# Editing a nanobody against a bacterial blue copper domain protein

A leucine on a surface loop, with a tyrosine, a proline and an isoleucine nearby, marks a hydrophobic patch on our target, a bacterial blue (type 1) copper domain-containing protein. The binder modelled against this patch is a nanobody. All structures and binding effects here are computed, and none has been measured.

Target sequence: MLNRFRAVFVFLVFCGGSLIAAEHEVGQKNKGFTVESLKIKVGDVVSFPNYDTFYHNVYSLSPTKIFDLGSYSQGKTQKVKFEKPGKITVQCAIHPEMKMTIDVQ

Starting nanobody: EVQLVESGGGLVQAGGSLRLSCAASGFTDSDNIDGWYRQAPGKQRVVVASIFPDGRPVYANSVKGRFTISRDNAKNTVYLQMNSLKPEDTAVYYCARPPLGDDDEDASWGQGTQVTVSS

The two are predicted to dock like this:
């Protein structure tokens, strides 16, 4: 009686999930953020260009990512890299009504 | 590098008061935003008060009218005056200062100071 041994060839499929951090833009225009809510992945970068003719600030007091990019004039851009999952409220210290949310997954 | 150290916590009866201190060491700048945070057991850390470079305070709704944040630039110290304390204010309290500019260094948390409010 012949023993049936089947060699199961397991193909290891490398899930080529994105190993490259994406860069997203959230502009500051008309005393507002151009995006109210943004979903990004851990390791992604967000840029915050100032499109207004007056100064803006970008800060977060959210424990997930605490930052203050300072104040900057028209045409300048500052960036933040997000390395931990969680929700971040992003605001302007000059214009208190300016808010947006970043959800890092 | 600026290091922040919390102090002034303790055990207090409901309705009582405590004053927390956050002493900064190293180079400090009058342009900073400073925040007081708290973490109750099994809960997420949340901001309860913040103070801006111009001295403007912002409070979480749960502490508004009871807590007062202030800053003494000469002593390089941020304070949290806590009045009318409630059992739900029981937590470890932390201060933090966002790094100013495009330096991508994460804020580091200190050990905090324990506040326990007994009923």
């Amino acid at each position: 009686m012949l023993n049936r041994f089947r060699a199961v060839f397991v193909f290891l499929v490398f899930c080529g999930g994105s190993l490259i951090a994406a860069e997203h833009e959230v502009g500051q225009k008309n005393k507002g953020f151009t995006v109210e809510s943004l979903k990004i992945k851990v390791g992604d970068v967000v840029s915050f260009p100032n499109y207004d003719t007056f100064y803006h600030n970008v800060y977060s007091l959210s424990p997930t990512k605490i930052f203050d990019l300072g104040s900057y004039s028209q045409g300048k851009t500052q960036k933040v890299k997000f390395e931990k999952p969680g929700k971040i409220t992003v605001q302007c210290a000059i214009h208190p009504e300016m808010k947006m949310t970043i959800d890092v997954q | 590098e600026v290091q922040l150290v919390e102090s002034g916590g303790g055990l207090v009866q409901a309705g009582g008061s405590l004053r927390l201190s956050c002493a900064a060491s190293g180079f400090t700048d009058s342009d900073n935003i400073d925040g007081w945070y708290r973490q109750a057991p099994g809960k997420q850390r949340v901001v309860v008060a913040s103070i801006f470079p111009d001295g403007r305070p912002v409070y979480a709704n749960s502490v508004k009218g009871r807590f007062t944040i202030s800053r003494d630039n000469a002593k390089n110290t941020v304070y949290l005056q806590m009045n009318s304390l409630k059992p739900e204010d029981t937590a470890v309290y932390y201060c933090a200062r966002p790094p100013l500019g495009d330096d991508d260094e994460d804020a580091s948390w200190g050990q905090g100071t324990q506040v326990t409010v007994s009923s």

Numbering runs sequentially along each chain, not by an antibody scheme. At the start, that leucine, target Leu61, meets the binder's Ile33, Tyr37 and Pro98. Each design edits the template, meaning the best nanobody so far, in its binding loops, CDR1 to CDR3.

1. What happens with I33V and D102F? Ile33 in CDR1 rests against target Tyr59 and Leu61, while Asp102 in CDR3 grazes target Gln78. The pair is predicted to diminish binding sharply. No reliable pose emerges, so contacts cannot show which edit is responsible.

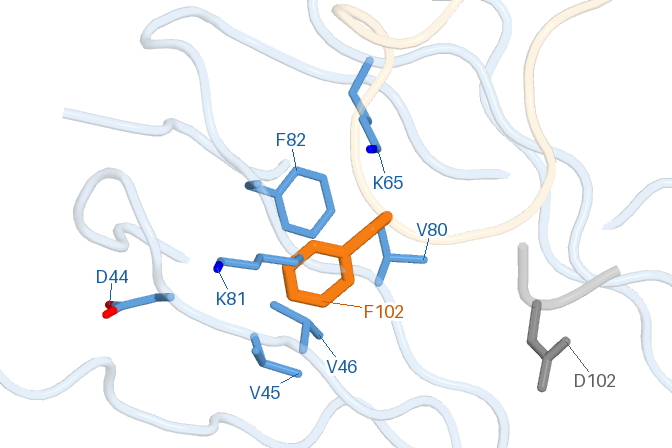
D102F near target Lys65, Val80 and Phe82, with the old side chain gray, the new one orange and target residues blue. Only one of the repeated predictions is pictured each time, with dashes for its possible hydrogen bonds; the description keeps to bonds found in a majority of the models.

2. Does D103L matter, given that Asp103 in CDR3 has no lasting contact with the target? It is predicted to be strongly deleterious. The nanobody cannot be placed with confidence, and the contacts offer no explanation.

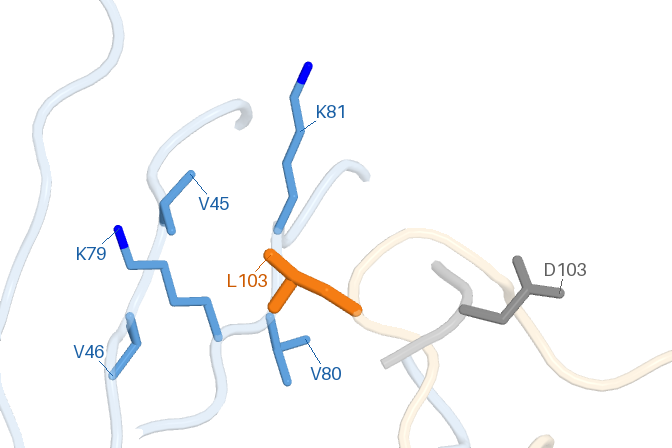
D103L beside target Lys79, Val80 and Lys81.

3. How do P98A and E105W fare in CDR3? Pro98 lies against target Leu61, Ile66, Phe67 and Asp68, while Glu105 has no regular partner. The edits are predicted to boost binding, and this design becomes the template. The pose shifts: Ala98 keeps only target Ile66, Trp105 brushes target Lys65 and Ile66, and binder Ile33 moves from target Tyr59 and Leu61 to Ile66. The new seating may explain the gain, but neither edit can be credited alone.

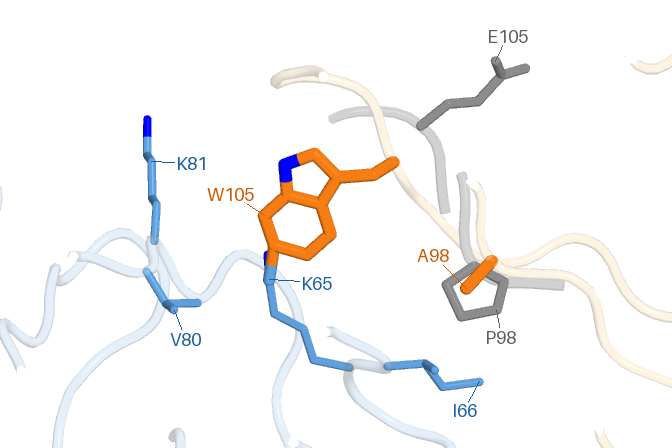
P98A and E105W with target Lys65 and Ile66.

4. What about F52L, P99A and D103L together? Phe52 in CDR2 touches target Tyr59, Leu61 and Asp68, while Pro99 and Asp103 make no persistent contact. The trio is predicted to stabilize the complex and is carried forward. Leu52 keeps target Tyr59, binder Ile33 and Pro53 reach target Asp68, and binder Arg56 hydrogen-bonds to the backbone of target Ala93. Ala99 and Leu103 stay unengaged, so perhaps the smaller residue at 52 lets its neighbors settle. D103L, costly alone, is tolerated in this setting.

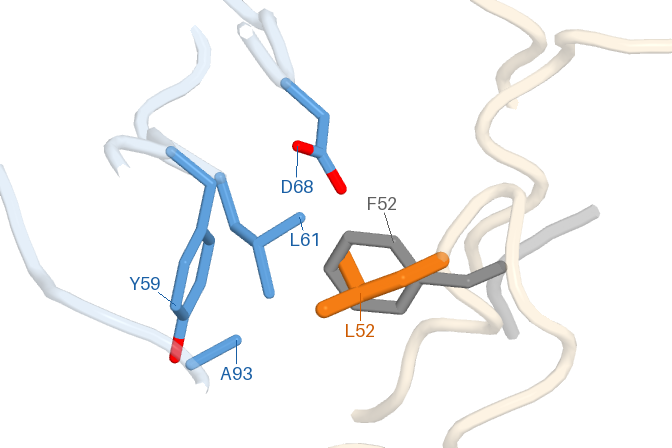
F52L among target Tyr59, Leu61, Asp68 and Ala93.

5. What do I33V, S50D and R56I bring? Ile33 now sits against target Ile66, Phe67 and Asp68. In CDR2, Ser50 meets target Leu61 and Arg56 bonds to target Ala93. The combination is predicted to destabilize the complex severely. It yields no dependable pose, though a charge beside leucine and a lost hydrogen bond are plausible costs.

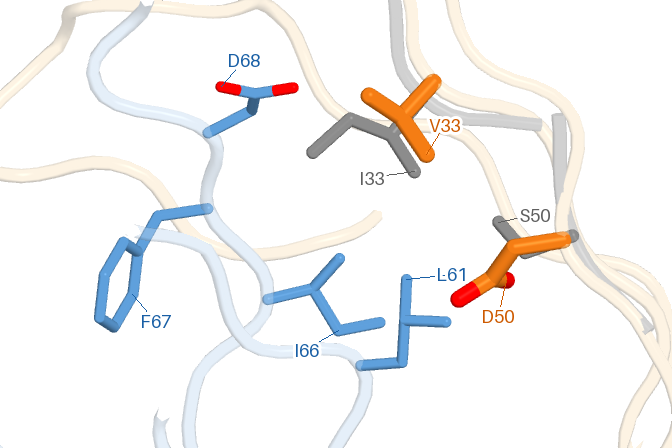
I33V and S50D with target Leu61, Ile66, Phe67 and Asp68.

6. How does W105K change things? In the current template, Trp105 lies against target Phe67 and Asp68. The edit is predicted to diminish binding. Lys105 only skims target Lys65, while binder Leu100 picks up target Asp68 and binder Leu103 reaches target Lys65 and Leu69. These additions apparently cannot replace tryptophan's broad ring.

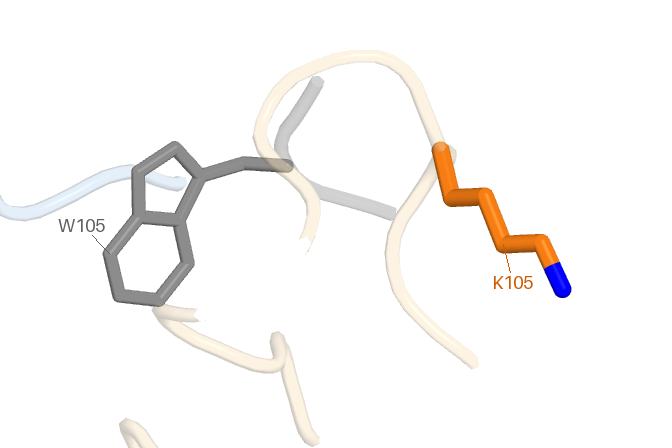
W105K, with no target residue near enough to draw.

7. And S50T with W105M, where Ser50 touches target Leu61 and Trp105 covers target Phe67 and Asp68? This design is predicted to be highly deleterious. Thr50 keeps its contact, but Met105 merely grazes target Lys65. Binder Val47, Pro53 and Arg56 lose their packing against target Leu61, Asp68 and Ala93, respectively, suggesting that the interface loosens well beyond CDR3.

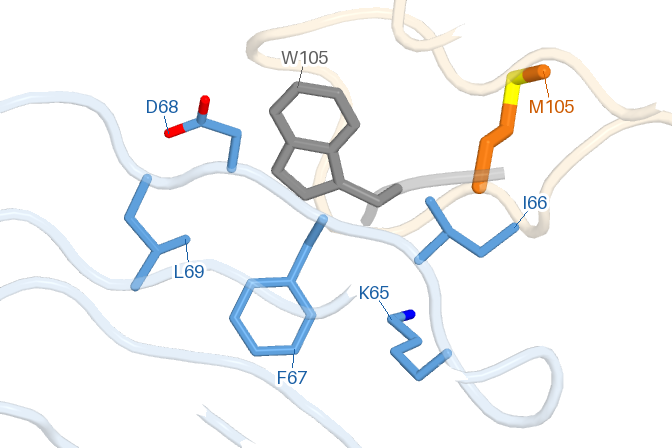
W105M beside the target stretch from Lys65 to Leu69.

8. What follows from I33L, S50Y and W105Y? The old residues together cover target Leu61 and Ile66 through Asp68. Binding is predicted to diminish greatly. No trustworthy pose results; tyrosine may crowd the space that serine fits, but any of the edits could contribute.

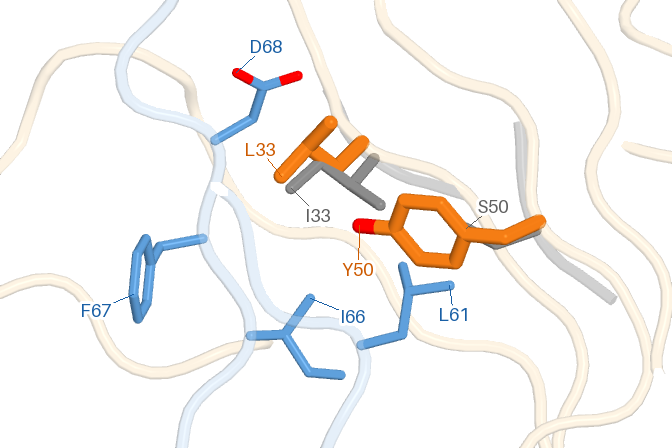
I33L and S50Y with target Leu61, Ile66, Phe67 and Asp68.

9. What if W105Y comes with D104R? Trp105 leans on target Phe67 and Asp68, and Asp104 sits near target Glu83, another negative charge. The pair is predicted to be deleterious. Arg104 finds no stable partner and Tyr105 only brushes target Lys65. Lost tryptophan packing seems to outweigh both the relieved repulsion and a new salt bridge from binder Asp106 to target Lys84.

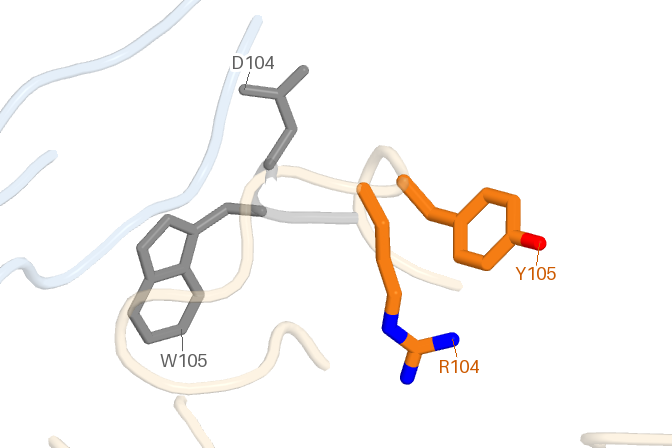
W105Y and D104R, with no target residue within drawing range.

10. How does the template respond to S50R, R56Y and D104E? Ser50 contacts target Leu61, Arg56 bonds to target Ala93, and Asp104 lies near target Glu83. The edits are predicted to destabilize the complex greatly. The pose is uncertain, but a long, charged arginine may be a poor neighbor for the target's leucine.

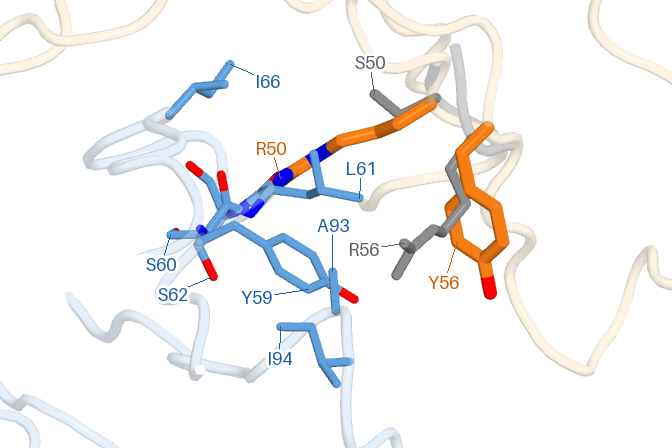
S50R and R56Y near target Tyr59, Leu61, Ala93 and Ile94.

11. What does W105L do where Trp105 meets target Phe67 and Asp68? It is predicted to diminish binding. Leu105 holds no consistent contact, although binder Leu100, Leu103 and Ala107 gain some. Hydrophobicity alone seems insufficient without tryptophan's reach and flat face.

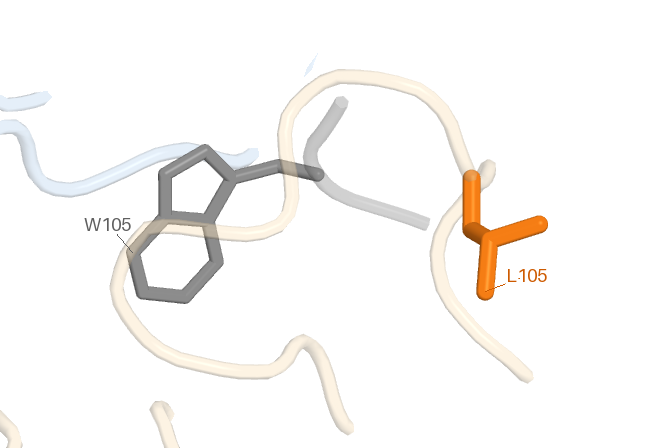
W105L, with no target residue close enough to show.

12. Does A107V make a difference? Ala107 in CDR3 only just reaches target Ile66. The edit is predicted to be beneficial and joins the template. Val107 nestles against that isoleucine, while binder Tyr37 and Trp109 give up contact with it. Valine's extra methyl groups probably fill the space more snugly.

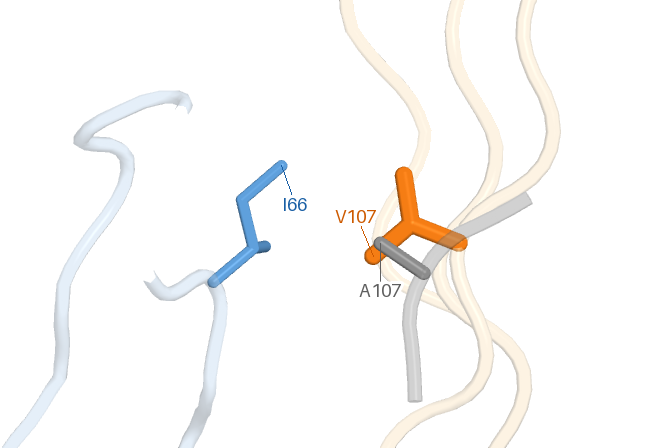
A107V next to target Ile66.

13. What is the effect of I33N, where Ile33 presses against target Ile66, Phe67 and Asp68? It is predicted to diminish binding steeply. Asn33 makes only glancing contact with target Leu61 and Ile66, though the binder's framework gains some packing. Asparagine is close to isoleucine in size but polar, which suggests that this spot needs nonpolar surface.

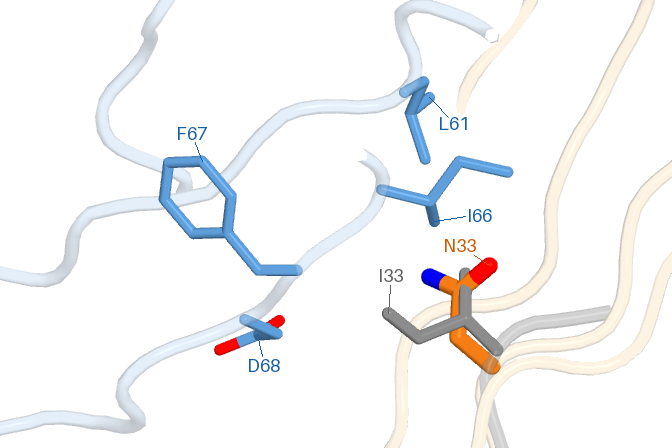
I33N among target Leu61, Ile66, Phe67 and Asp68.

14. How about W105G, at the residue lying over target Phe67 and Asp68? The complex is predicted to be strongly destabilized. Gly105 scarcely reaches target Lys65. With no side chain, it probably forfeits the packing and makes the loop floppier too.

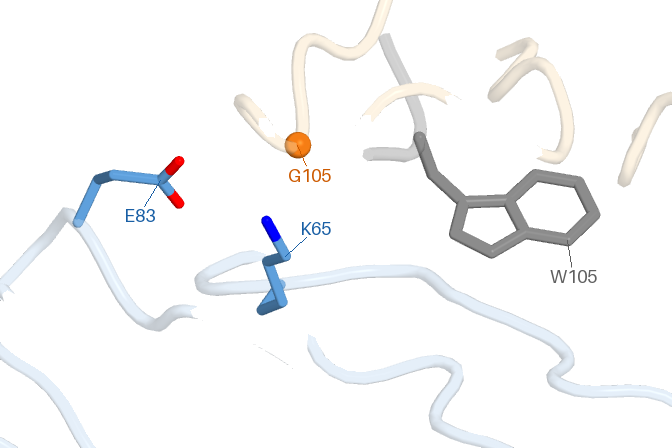
W105G with target Lys65 and Glu83.

15. What does I33R do to Ile33's contact with target Ile66, Phe67 and Asp68? The edit is predicted to be severely deleterious. No convincing pose is found, and a long, charged side chain likely suits this largely nonpolar spot poorly.

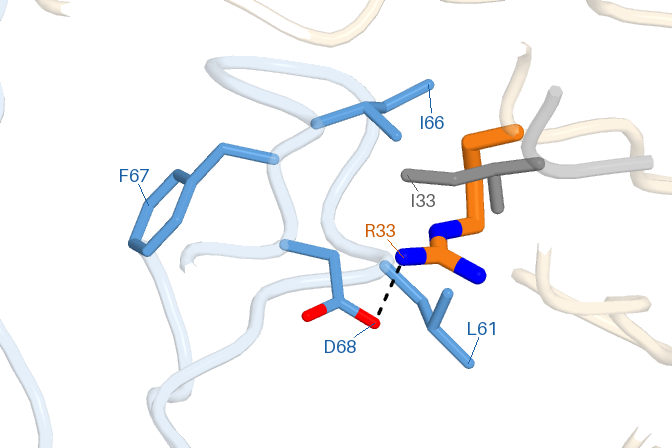
I33R beside target Leu61, Ile66, Phe67 and Asp68.

16. Where do L52Y and P53Y lead? Leu52 touches target Tyr59, and Pro53 touches target Asp68. Together they are predicted to diminish binding greatly. Tyr52 hydrogen-bonds to target Asp68, but Tyr53 has no steady partner and binder Ile33 loses target Ile66, Phe67 and Asp68. The larger rings may pry that contact apart.

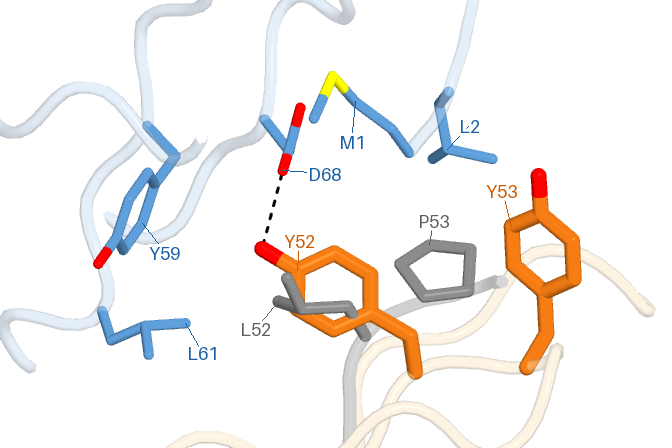
L52Y and P53Y near target Tyr59, Leu61 and Asp68.

17. What comes of L52D and D104S? Leu52 rests on target Tyr59, and Asp104 now forms a salt bridge with target Lys65. The pair is predicted to destabilize the complex markedly. The pose shifts, Asp52 disengages, and a hydrogen bond involving backbone replaces the salt bridge. CDR3 gains contacts, but binder Arg56 loses its bond to target Ala93. Either the lost hydrophobic contact or the lost charge pair could be the cause.

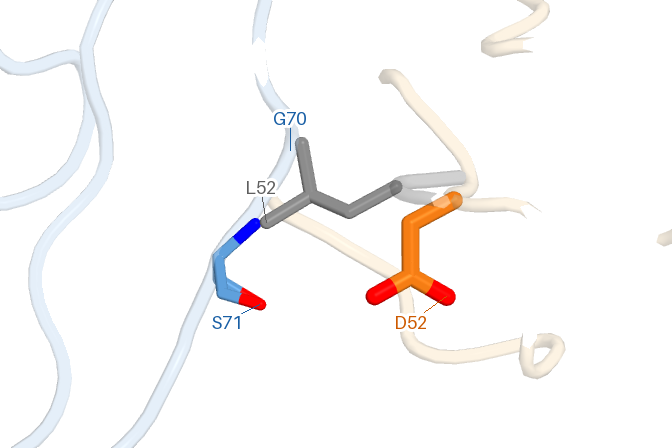
L52D with target Gly70 and Ser71.

18. How do I33F and R56I compare with the template? Ile33 contacts target Ile66, Phe67 and Asp68, and Arg56 bonds to the backbone of target Ala93. The design is predicted to be strongly deleterious. Phe33 keeps its contacts and adds target Leu61, while Ile56 hardly reaches target Ala93. The missing hydrogen bond is a likely cost, though crowding by phenylalanine is also possible.

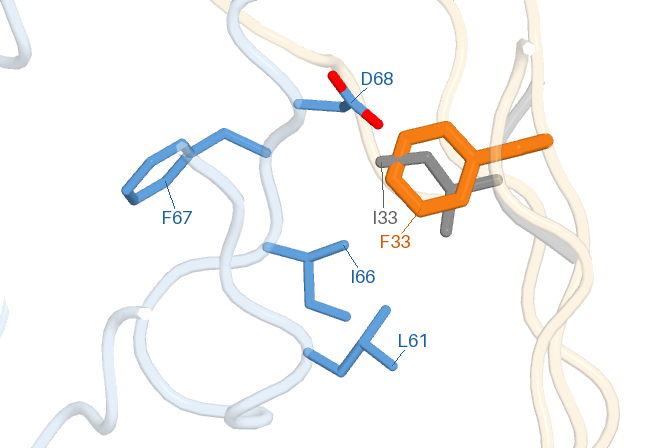
I33F among target Leu61, Ile66, Phe67 and Asp68.

The best overall is design 12, which carries F52L, P98A, P99A, D103L, E105W and A107V. Together these edits are predicted to boost binding greatly over the start, and the interface is modelled with confidence.

Final nanobody: EVQLVESGGGLVQAGGSLRLSCAASGFTDSDNIDGWYRQAPGKQRVVVASILPDGRPVYANSVKGRFTISRDNAKNTVYLQMNSLKPEDTAVYYCARAALGDLDWDVSWGQGTQVTVSS

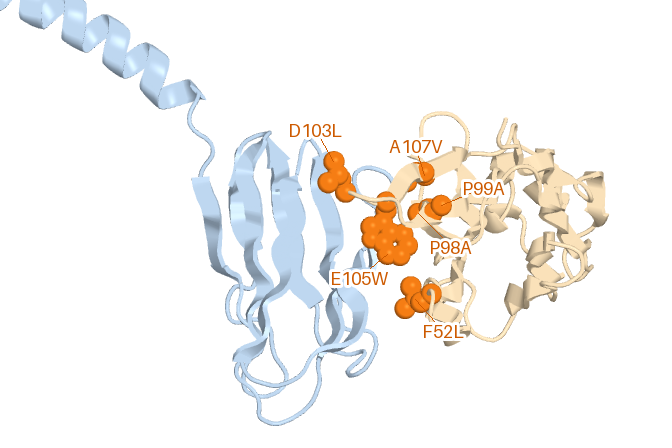
The whole final complex, with the target pale blue, the binder pale orange and side chains that differ from the start as orange spheres.

For this target, the predictions favor closely fitted hydrophobic side chains along its Ile66, Phe67 and Asp68. In the binder, that means isoleucine at 33, tryptophan at 105 and valine at 107, each supported by single edits, with Ala98 alongside. Binder Tyr37, Val47, Ser50 and Val58 surround target Leu61, and binder Leu52 and Trp109 cover target Tyr59 and Pro63, respectively. Polar links complete the site: binder Tyr37 and Arg56 hydrogen-bond to the backbone of target Leu61 and Ala93, and binder Asp104 pairs with target Lys65.

The predictions disfavor polar or charged residues at binder position 33 and every tested replacement for Trp105. They also lean toward keeping a small serine at 50, leucine at 52, proline at 53 and arginine at 56, although that evidence comes only from combined edits. Avoid trading the central packing for extra contacts elsewhere, which in these models does not make up the loss.